# A minibinder at the surface of an ESX-1 secretion-associated protein

The target was an ESX-1 secretion-associated protein from Mycobacteriaceae.

Target sequence: MPTSDNADPAAVAACSQFATVLDGSSSYYGEFADSFEGSSYADPAVRTTNVTGRTALRESAALAMKAADTPGLSPDIASPMRLWSLGATKLLMKMGLRMSGDDLNRTASEMNNEATKAQEACAAAGTHA

Starting binder: SDEDLEKLVRFALGGVDNPDDAADIIDDLDKKQLEKVLKLLIRYEEENDDPYRSLINRRDDDDDGDDDWFDFFGGRSFRRRR

Here is the predicted structure of the unmutated complex.
């Protein structure tokens, strides 16, 4: 969805950064999720993608929080970005403690909900995440 | 306490098994506690062999964003096969 000429610069900047965060984090977490399907934490491939996935989520959480703290950003946009960031923090903690797929899915589902809210708020502001 | 939170973060960073009640602890963390966890995680990245930084900042040459709604996991699900 193209960015409107009238979109608030703070929203354009924050939403653009968040889009990058979502793309990167979903790629690396997806590799972990794919490796974990039908396997276990004993599998070296799962352990490797767990490390890279947790690293990706840590940086994504930091970047999403920075996007949420963009000066002048509408709370409607900032709040779901902030909650997504905290969700990513929780998810990577669960991955580090080798929690079950059901525990991970619960947090991932919450993050998907917040990502959708952020994207809807970005669209309402005339831009996109 | 802050010391207990830092210890939990170190275990999670190491990727090792923790006591059975770790799941309850993580799910019970409030927003302020999670913000502290994030700050601790950022501080521990001071070592410069973190390949994630280069990967997450790779925008690629994709200037044509497709529409619109991002599903973080692309419809993936975890399934236990045991």
């Amino acid at each position: 969805m193209p960015t409107s000429d009238n979109a608030d610069p703070a929203a354009v900047a924050a939403c653009s950064q968040f889009a990058t965060v979502l793309d990167g984090s979903s790629s690396y977490y997806g590799e972990f999720a794919d490796s974990f399907e039908g396997s276990s934490y004993a599998d070296p491939a799962v352990r490797t993608t767990n490390v890279t996935g947790r690293t990706a989520l840590r940086e994504s959480a930091a970047l999403a929080m920075k996007a949420a703290d963009t000066p002048g950003l509408s709370p409607d946009i900032a709040s779901p970005m902030r909650l997504w960031s905290l969700g990513a923090t929780k998810l990577l903690m669960k991955m580090g403690l080798r929690m079950s797929g059901d525990d991970l899915n619960r947090t991932a589902s919450e993050m998907n909900n917040e990502a959708t809210k952020a994207q809807e708020a970005c669209a309402a502001a005339g831009t996109h995440a | 306490s802050d010391e207990d939170l830092e210890k939990l973060v170190r275990f999670a960073l190491g990727g090792v098994d923790n006591p059975d009640d770790a799941a309850d602890i993580i799910d019970d963390l409030d927003k302020k506690q999670l913000e502290k966890v994030l700050k601790l995680l950022i501080r521990y990245e001071e070592e410069n062999d973190d390949p994630y930084r280069s990967l997450i900042n790779r925008r690629d040459d994709d200037d044509d964003g497709d529409d619109d709604w991002f599903d973080f996991f692309g419809g993936r699900s975890f399934r236990r096969r045991r």

All structures and outcomes here were computed, not measured, and real binding may differ.

## The third helix and its neighbouring loop

The first design applied L34Y+E45D+L55G+F72L to the starting binder, the initial template. Binder Leu34 had rested on target Leu86 and Lys90, while Glu45 paired with target Arg58, Leu55 met target Tyr28 and Phe72 grazed target Tyr29. Predicted affinity was lower, and the binder could not be placed reliably. No single replacement could be blamed.

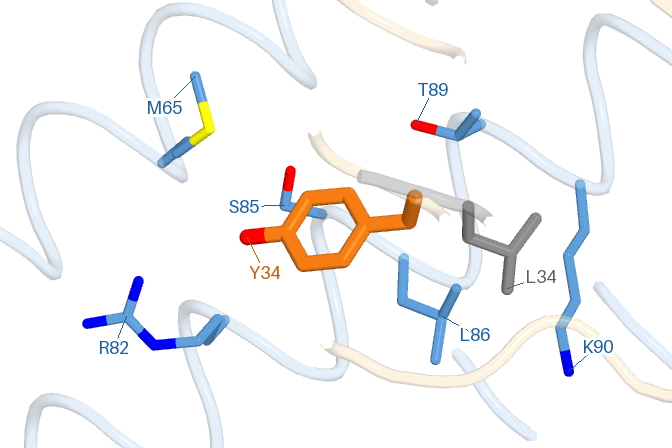
L34Y near target Leu86, Thr89 and Lys90, with the old side chain gray, the new one orange and target residues blue. Each close-up shows one of several predicted models, with close polar atoms joined by dashes; some don't hold up in repeat predictions, and the text doesn't count them.

In L38V+R53N+L55K+F70I, Leu38 had covered target Ala61 and Met65, Arg53 had brushed target Glu59, and Leu55 had met target Tyr28; Phe70 had no regular partner. This design also had lower predicted affinity and no dependable pose. Shortening one leucine and putting a charge in place of another may have weakened nonpolar packing.

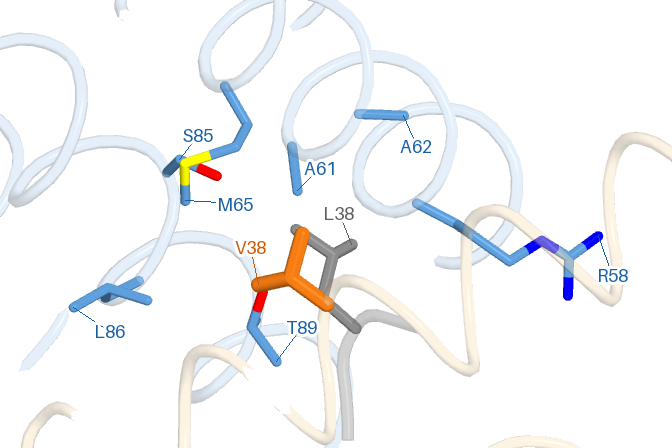
L38V beside target Ala61 and Met65.

L38I+D67E revisited the leucine on target Ala61 and Met65, along with an unengaged loop aspartate. Predicted affinity fell, and the placement was uncertain. Since D67E was conservative, position 38 was the likelier cause: isoleucine, like valine, branches beside the backbone, which alters its shape and suits a helix less well.

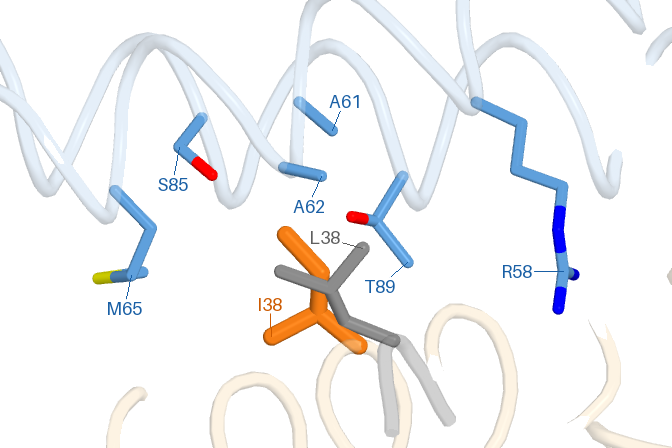
L38I among target Ala61, Met65 and Thr89.

## The first loop and contacts farther along the chain

G15N+V16E changed two loop residues whose backbones had hydrogen-bonded to target Arg98 and Gly96, respectively. Predicted affinity was higher, and this design became the template. In a shifted pose, binder Asn15 hydrogen-bonded to target Arg54, while Glu16 kept the backbone bond. The new amide contact may have helped, as may a negative charge near the target's arginines.

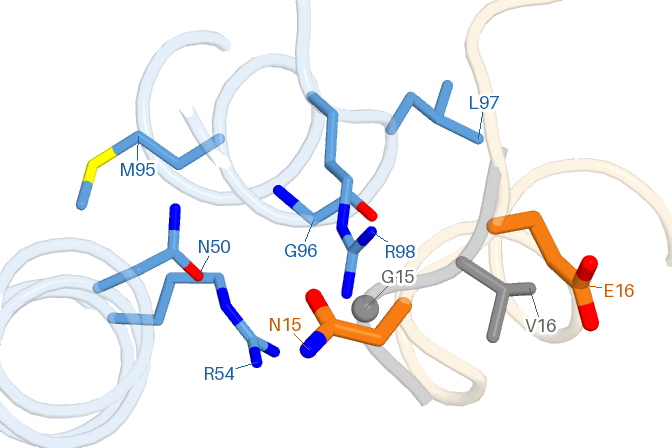
G15N+V16E near target Arg54, Gly96 and Arg98.

Next came A23H+L34F+R59M+R76T. On the target, the alanine had touched Met99, the leucine Leu86 and Lys90, and the two arginines Tyr28 and Asp34, the latter through a salt bridge. Predicted affinity was far lower, with no trustworthy pose. Crowding by the new rings and loss of the ion pair were both plausible causes.

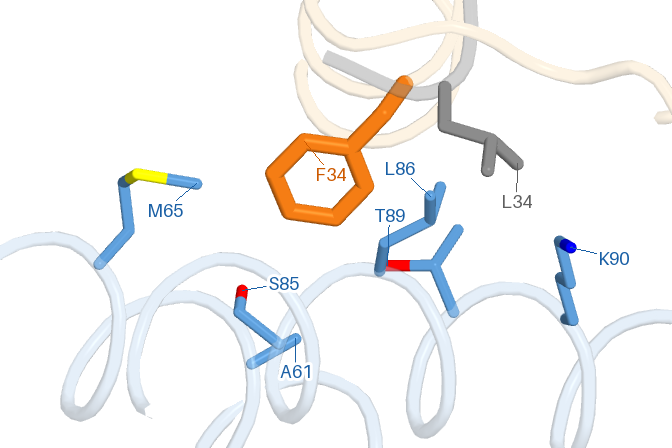
L34F beside target Leu86, Thr89 and Lys90.

K31E+I56Q+F78Y+R80H replaced a lysine lying on target Leu83 and Leu86, an isoleucine on target Gly24, Ala56 and Leu63, a phenylalanine nestled near target Tyr29, Phe32 and Leu104, and a free arginine. Predicted affinity was about the same, so the template stayed. As the pose moved, binder Glu31 gained a salt bridge to target Arg82, the new glutamine disengaged, and the tyrosine settled on target Ser26. Gains, including packing on target Met93, may have offset losses.

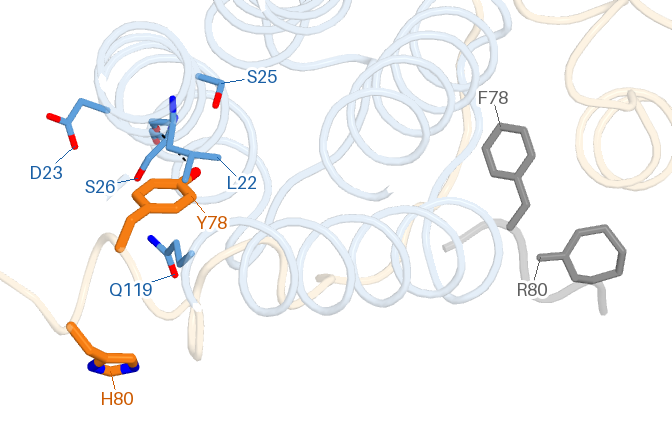
F78Y+R80H near target Leu22, Ser25 and Ser26, with the old binder overlaid on the new pose.

R53I alone replaced the arginine that skimmed target Glu59. It left predicted affinity essentially unchanged and was not kept. The pose shifted and the isoleucine lay against target Tyr28, Thr55 and Ala56, but the contacts did not explain why this extra packing brought no benefit.

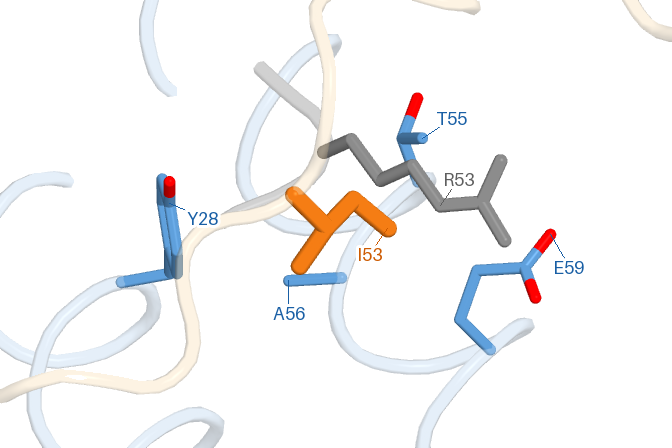
R53I near target Tyr28, Thr55 and Ala56, with the old binder overlaid on the new pose.

D17L+L34Y altered an aspartate paired with target Arg98 and the leucine on target Leu86 and Lys90. Predicted affinity dropped sharply, and no reliable arrangement emerged. Every design with a ring at binder position 34 had now fared poorly, suggesting limited room, although the missing salt bridge could also have mattered.

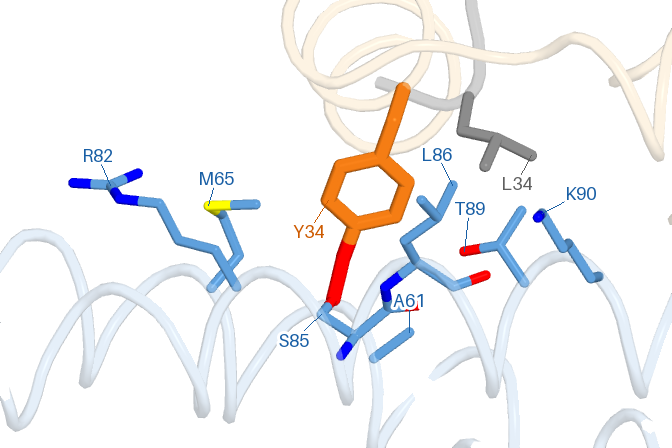
L34Y among target Met65, Leu86 and Lys90.

## Around target Arg58 and Ala62

I42F enlarged the binder residue resting on target Ala62. The result was lower predicted affinity and an uncertain placement. A helix lying close against a small alanine probably had too little clearance for a rigid phenyl ring.

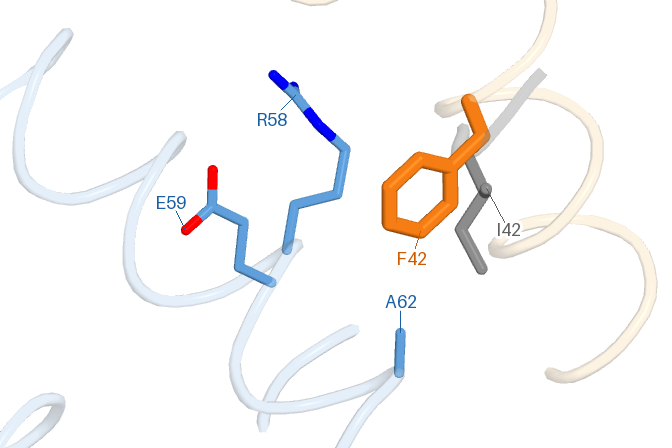
I42F beside target Arg58, Glu59 and Ala62.

In E16D+L41M+F78Y+R79Q, Glu16 had bonded to the backbone of target Gly96, and Leu41 had touched target Arg58 and Leu92. Binder Phe78 had occupied the patch around target Tyr29, with its neighbouring arginine grazing target Asn105. Predicted affinity declined. The methionine kept both partners in a shifted pose, but the aspartate and glutamine were disengaged and the tyrosine moved to target Glu31. The loop losses seemed the likelier explanation.

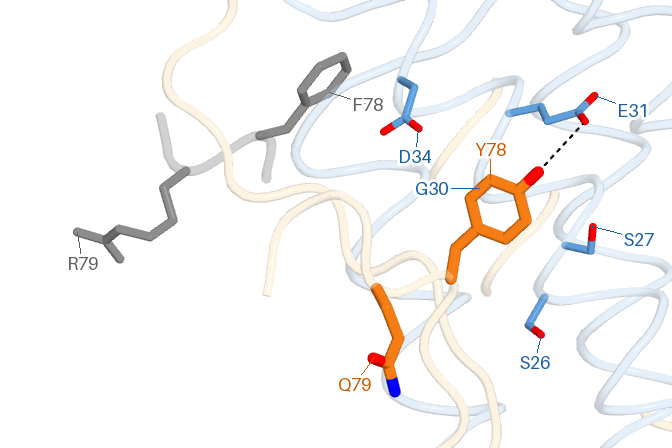
F78Y+R79Q near target Gly30, Glu31 and Asp34, with the old binder overlaid on the new pose.

E45A trimmed the glutamate that both leaned on target Arg58 and formed a salt bridge with it. Predicted affinity rose, and the replacement joined the template. Alanine still touched that arginine, and an adjusted pose brought binder Val9 onto target Met93. An ion pair can cost as much in lost hydration as it returns, and alanine's preference for helices may also have helped.

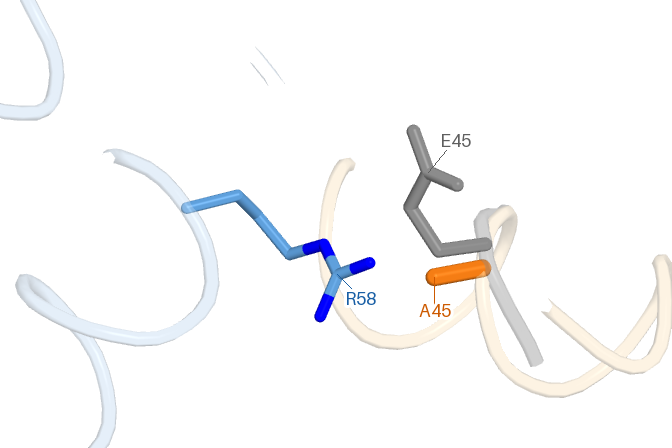
E45A opposite target Arg58.

## The first two helices and the tail

I26D put an acid in place of the isoleucine spanning target Lys90, Met93, Lys94 and Leu97. Predicted affinity was much lower. Despite the nearby lysines, the aspartate found no lasting partner, and other binder contacts with target Met93 and Leu97 disappeared. This site apparently called for nonpolar packing against the methionine, leucine and lysine stems more than for an opposite charge.

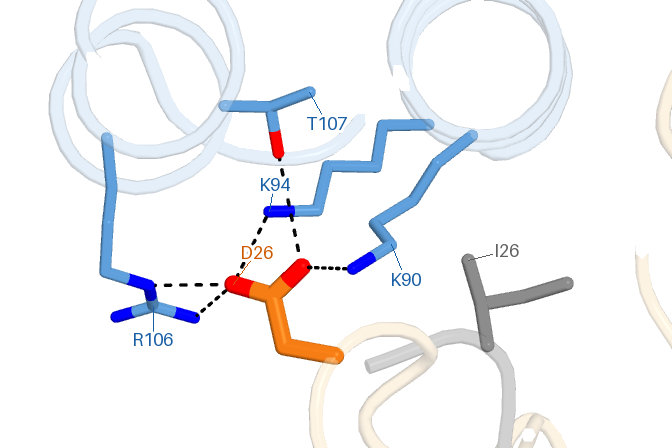
I26D near target Lys90, Lys94 and Arg106, with the old binder overlaid on the new pose.

L8S+A12Y+F70V+F73G changed two first-helix residues touching target Met93, the unengaged Phe70, and Phe73, which had lain on target Tyr29, Leu91, Ala108 and Met111. Lower predicted affinity followed. In the altered pose, binder Tyr12 still reached target Met93 and Leu97, but the serine and glycine held nothing consistently. Removing two hydrophobic contact residues probably outweighed the contacts gained elsewhere.

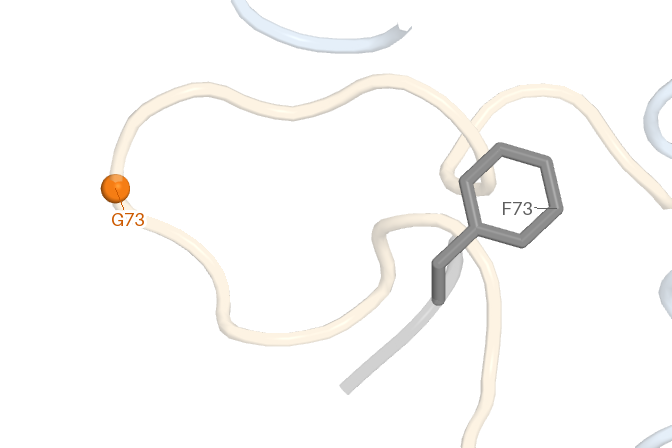
F73G, with the old binder overlaid on the new pose and no target residue close enough to draw.

In N18G+A23S+F72P, Asn18 had contacted target Leu97, Ala23 target Met99, and Phe72 target Ser26, Tyr29 and Asn112. Predicted affinity increased, and all three replacements were carried forward. Binder Ser23 retained its packing and added hydrogen bonds to target Asp103 and Arg106, whereas the glycine and proline made little or no contact. The small hydroxyl offered the clearest explanation, though changes in loop shape could have contributed.

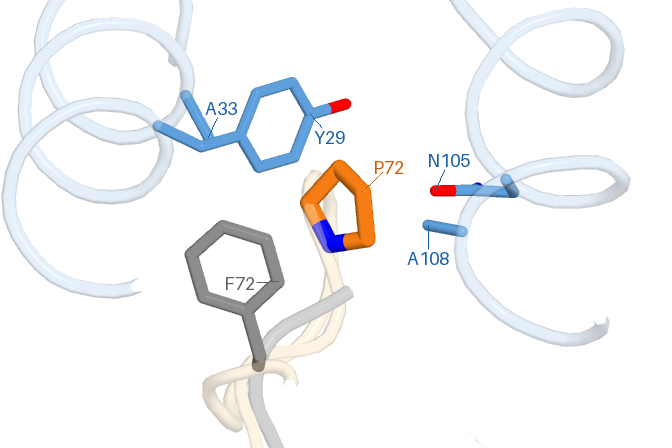
F72P near target Tyr29, Asn105 and Ala108, with the old binder overlaid on the new pose.

L8R+L41V+R59E+F78I replaced one leucine on target Met93 and Leu97 and another on target Arg58, Leu92 and Met93. The arginine had only brushed target Asp23, and the phenylalanine had met target Ser26 and Tyr29. Predicted affinity fell steeply. The pose changed, binder Arg8 disengaged, and Val41 no longer reached target Met93. Thinner coverage of that methionine may have outweighed the isoleucine's new packing around target Phe32 and Phe36.

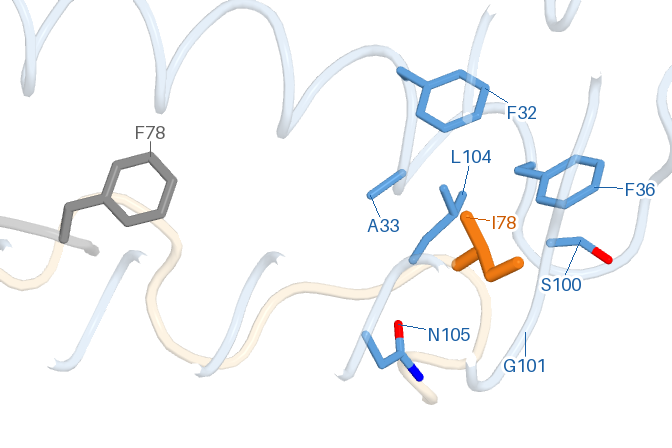
F78I near target Phe32, Phe36 and Leu104, with the old binder overlaid on the new pose.

In L34D+L55E+F73M+F78I, Leu34 had rested on target Leu86 and Lys90, Leu55 on target Tyr28, Thr55 and Ala56, and Phe78 on target Ser26 and Tyr29. Binder Phe73 had no regular partner in this template. Predicted affinity was far lower, and the binding geometry was unresolved. Burying acids at the leucine sites was probably costly, especially beside target Glu59.

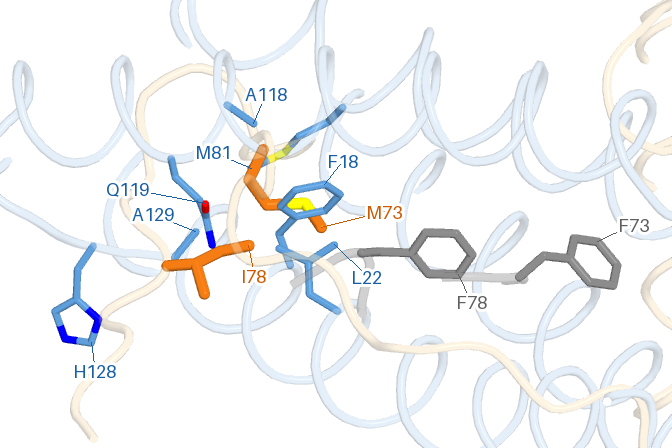
F73M+F78I near target Phe18, Leu22 and Met81, with the variant overlaid on the earlier pose.

## From target Met65 to Leu97

F11R+E35R+L41F+D50Q changed a phenylalanine skimming target Gly96 and Leu97, a glutamate skimming target Arg82 and Leu86, the leucine on target Arg58, Leu92 and Met93, and a free aspartate. With higher predicted affinity, this design became the template. Binder Arg11 lay on target Leu97, and Phe41 kept the leucine's partners. Binder Arg35 touched target Met65 and paired with target Asp69, despite the like charge of target Arg82 nearby. The first loop also gained bonds to target Leu97 and Arg98. Fuller packing and new ion pairs may have shared the credit.

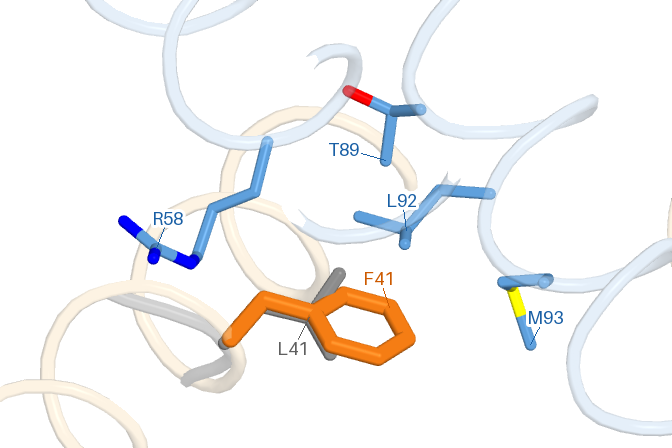
L41F among target Arg58, Leu92 and Met93.

R35W+F41Y exchanged the arginine at target Met65 and Asp69 and the ring on target Arg58, Leu92 and Met93. Predicted affinity hardly moved, and the template was retained. Tryptophan kept the methionine contact without the salt bridge, while tyrosine preserved its packing and hydrogen-bonded to target Arg54. These effects may have cancelled.

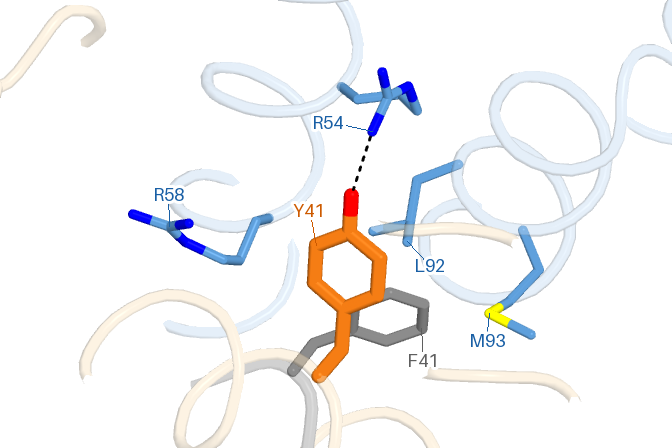
F41Y beside target Arg54, Arg58, Leu92 and Met93.

## The interface as a whole

The best design combined G15N+V16E, E45A, N18G+A23S+F72P and F11R+E35R+L41F+D50Q, and its predicted affinity was far higher than the starting binder's.

Its sequence: SDEDLEKLVRRALGNEDGPDDASDIIDDLDKKQLRKVLKLFIRYAEENDQPYRSLINRRDDDDDGDDDWFDPFGGRSFRRRR

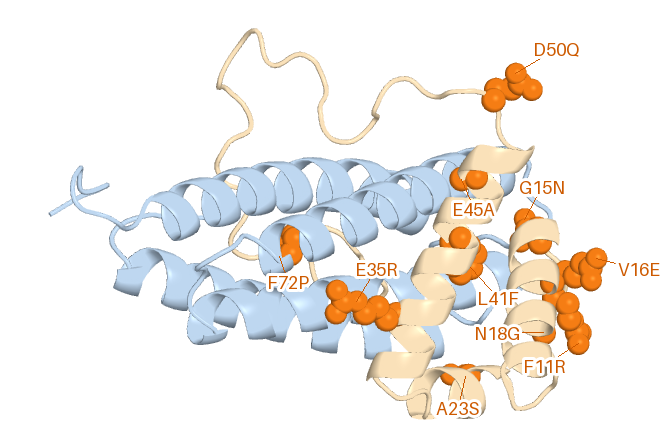
The final complex, with the target pale blue, the binder pale orange and side chains that differ from the start as orange spheres.

The predictions favored a nonpolar core, with binder Leu8 and Ile26 on target Met93, Leu34 on target Leu86 and Lys90, Leu38 on target Ala61 and Met65, and Ile42 on target Ala62. Beside target Arg58, binder position 41 accepted an aromatic ring, and alanine outperformed glutamate at 45. Binder Leu55, Ile56, Phe73 and Phe78 extended the packing around target Tyr28 and Tyr29, although the tail's contacts varied between poses.

Around this core, the favored designs carried polar binder residues: Asn15 and Asp17 near target Arg98, a small hydroxyl at 23 for target Asp103 and Arg106, Asp27 for target Lys94 and Arg106, and Arg35 for target Asp69.

Single replacements argued against aspartate at binder position 26 and phenylalanine at 42. Combined replacements argued, less conclusively, against rings or an acid at 34, branching next to the backbone at 38 or 41, polar residues at 8, and glycine or a charge at 55.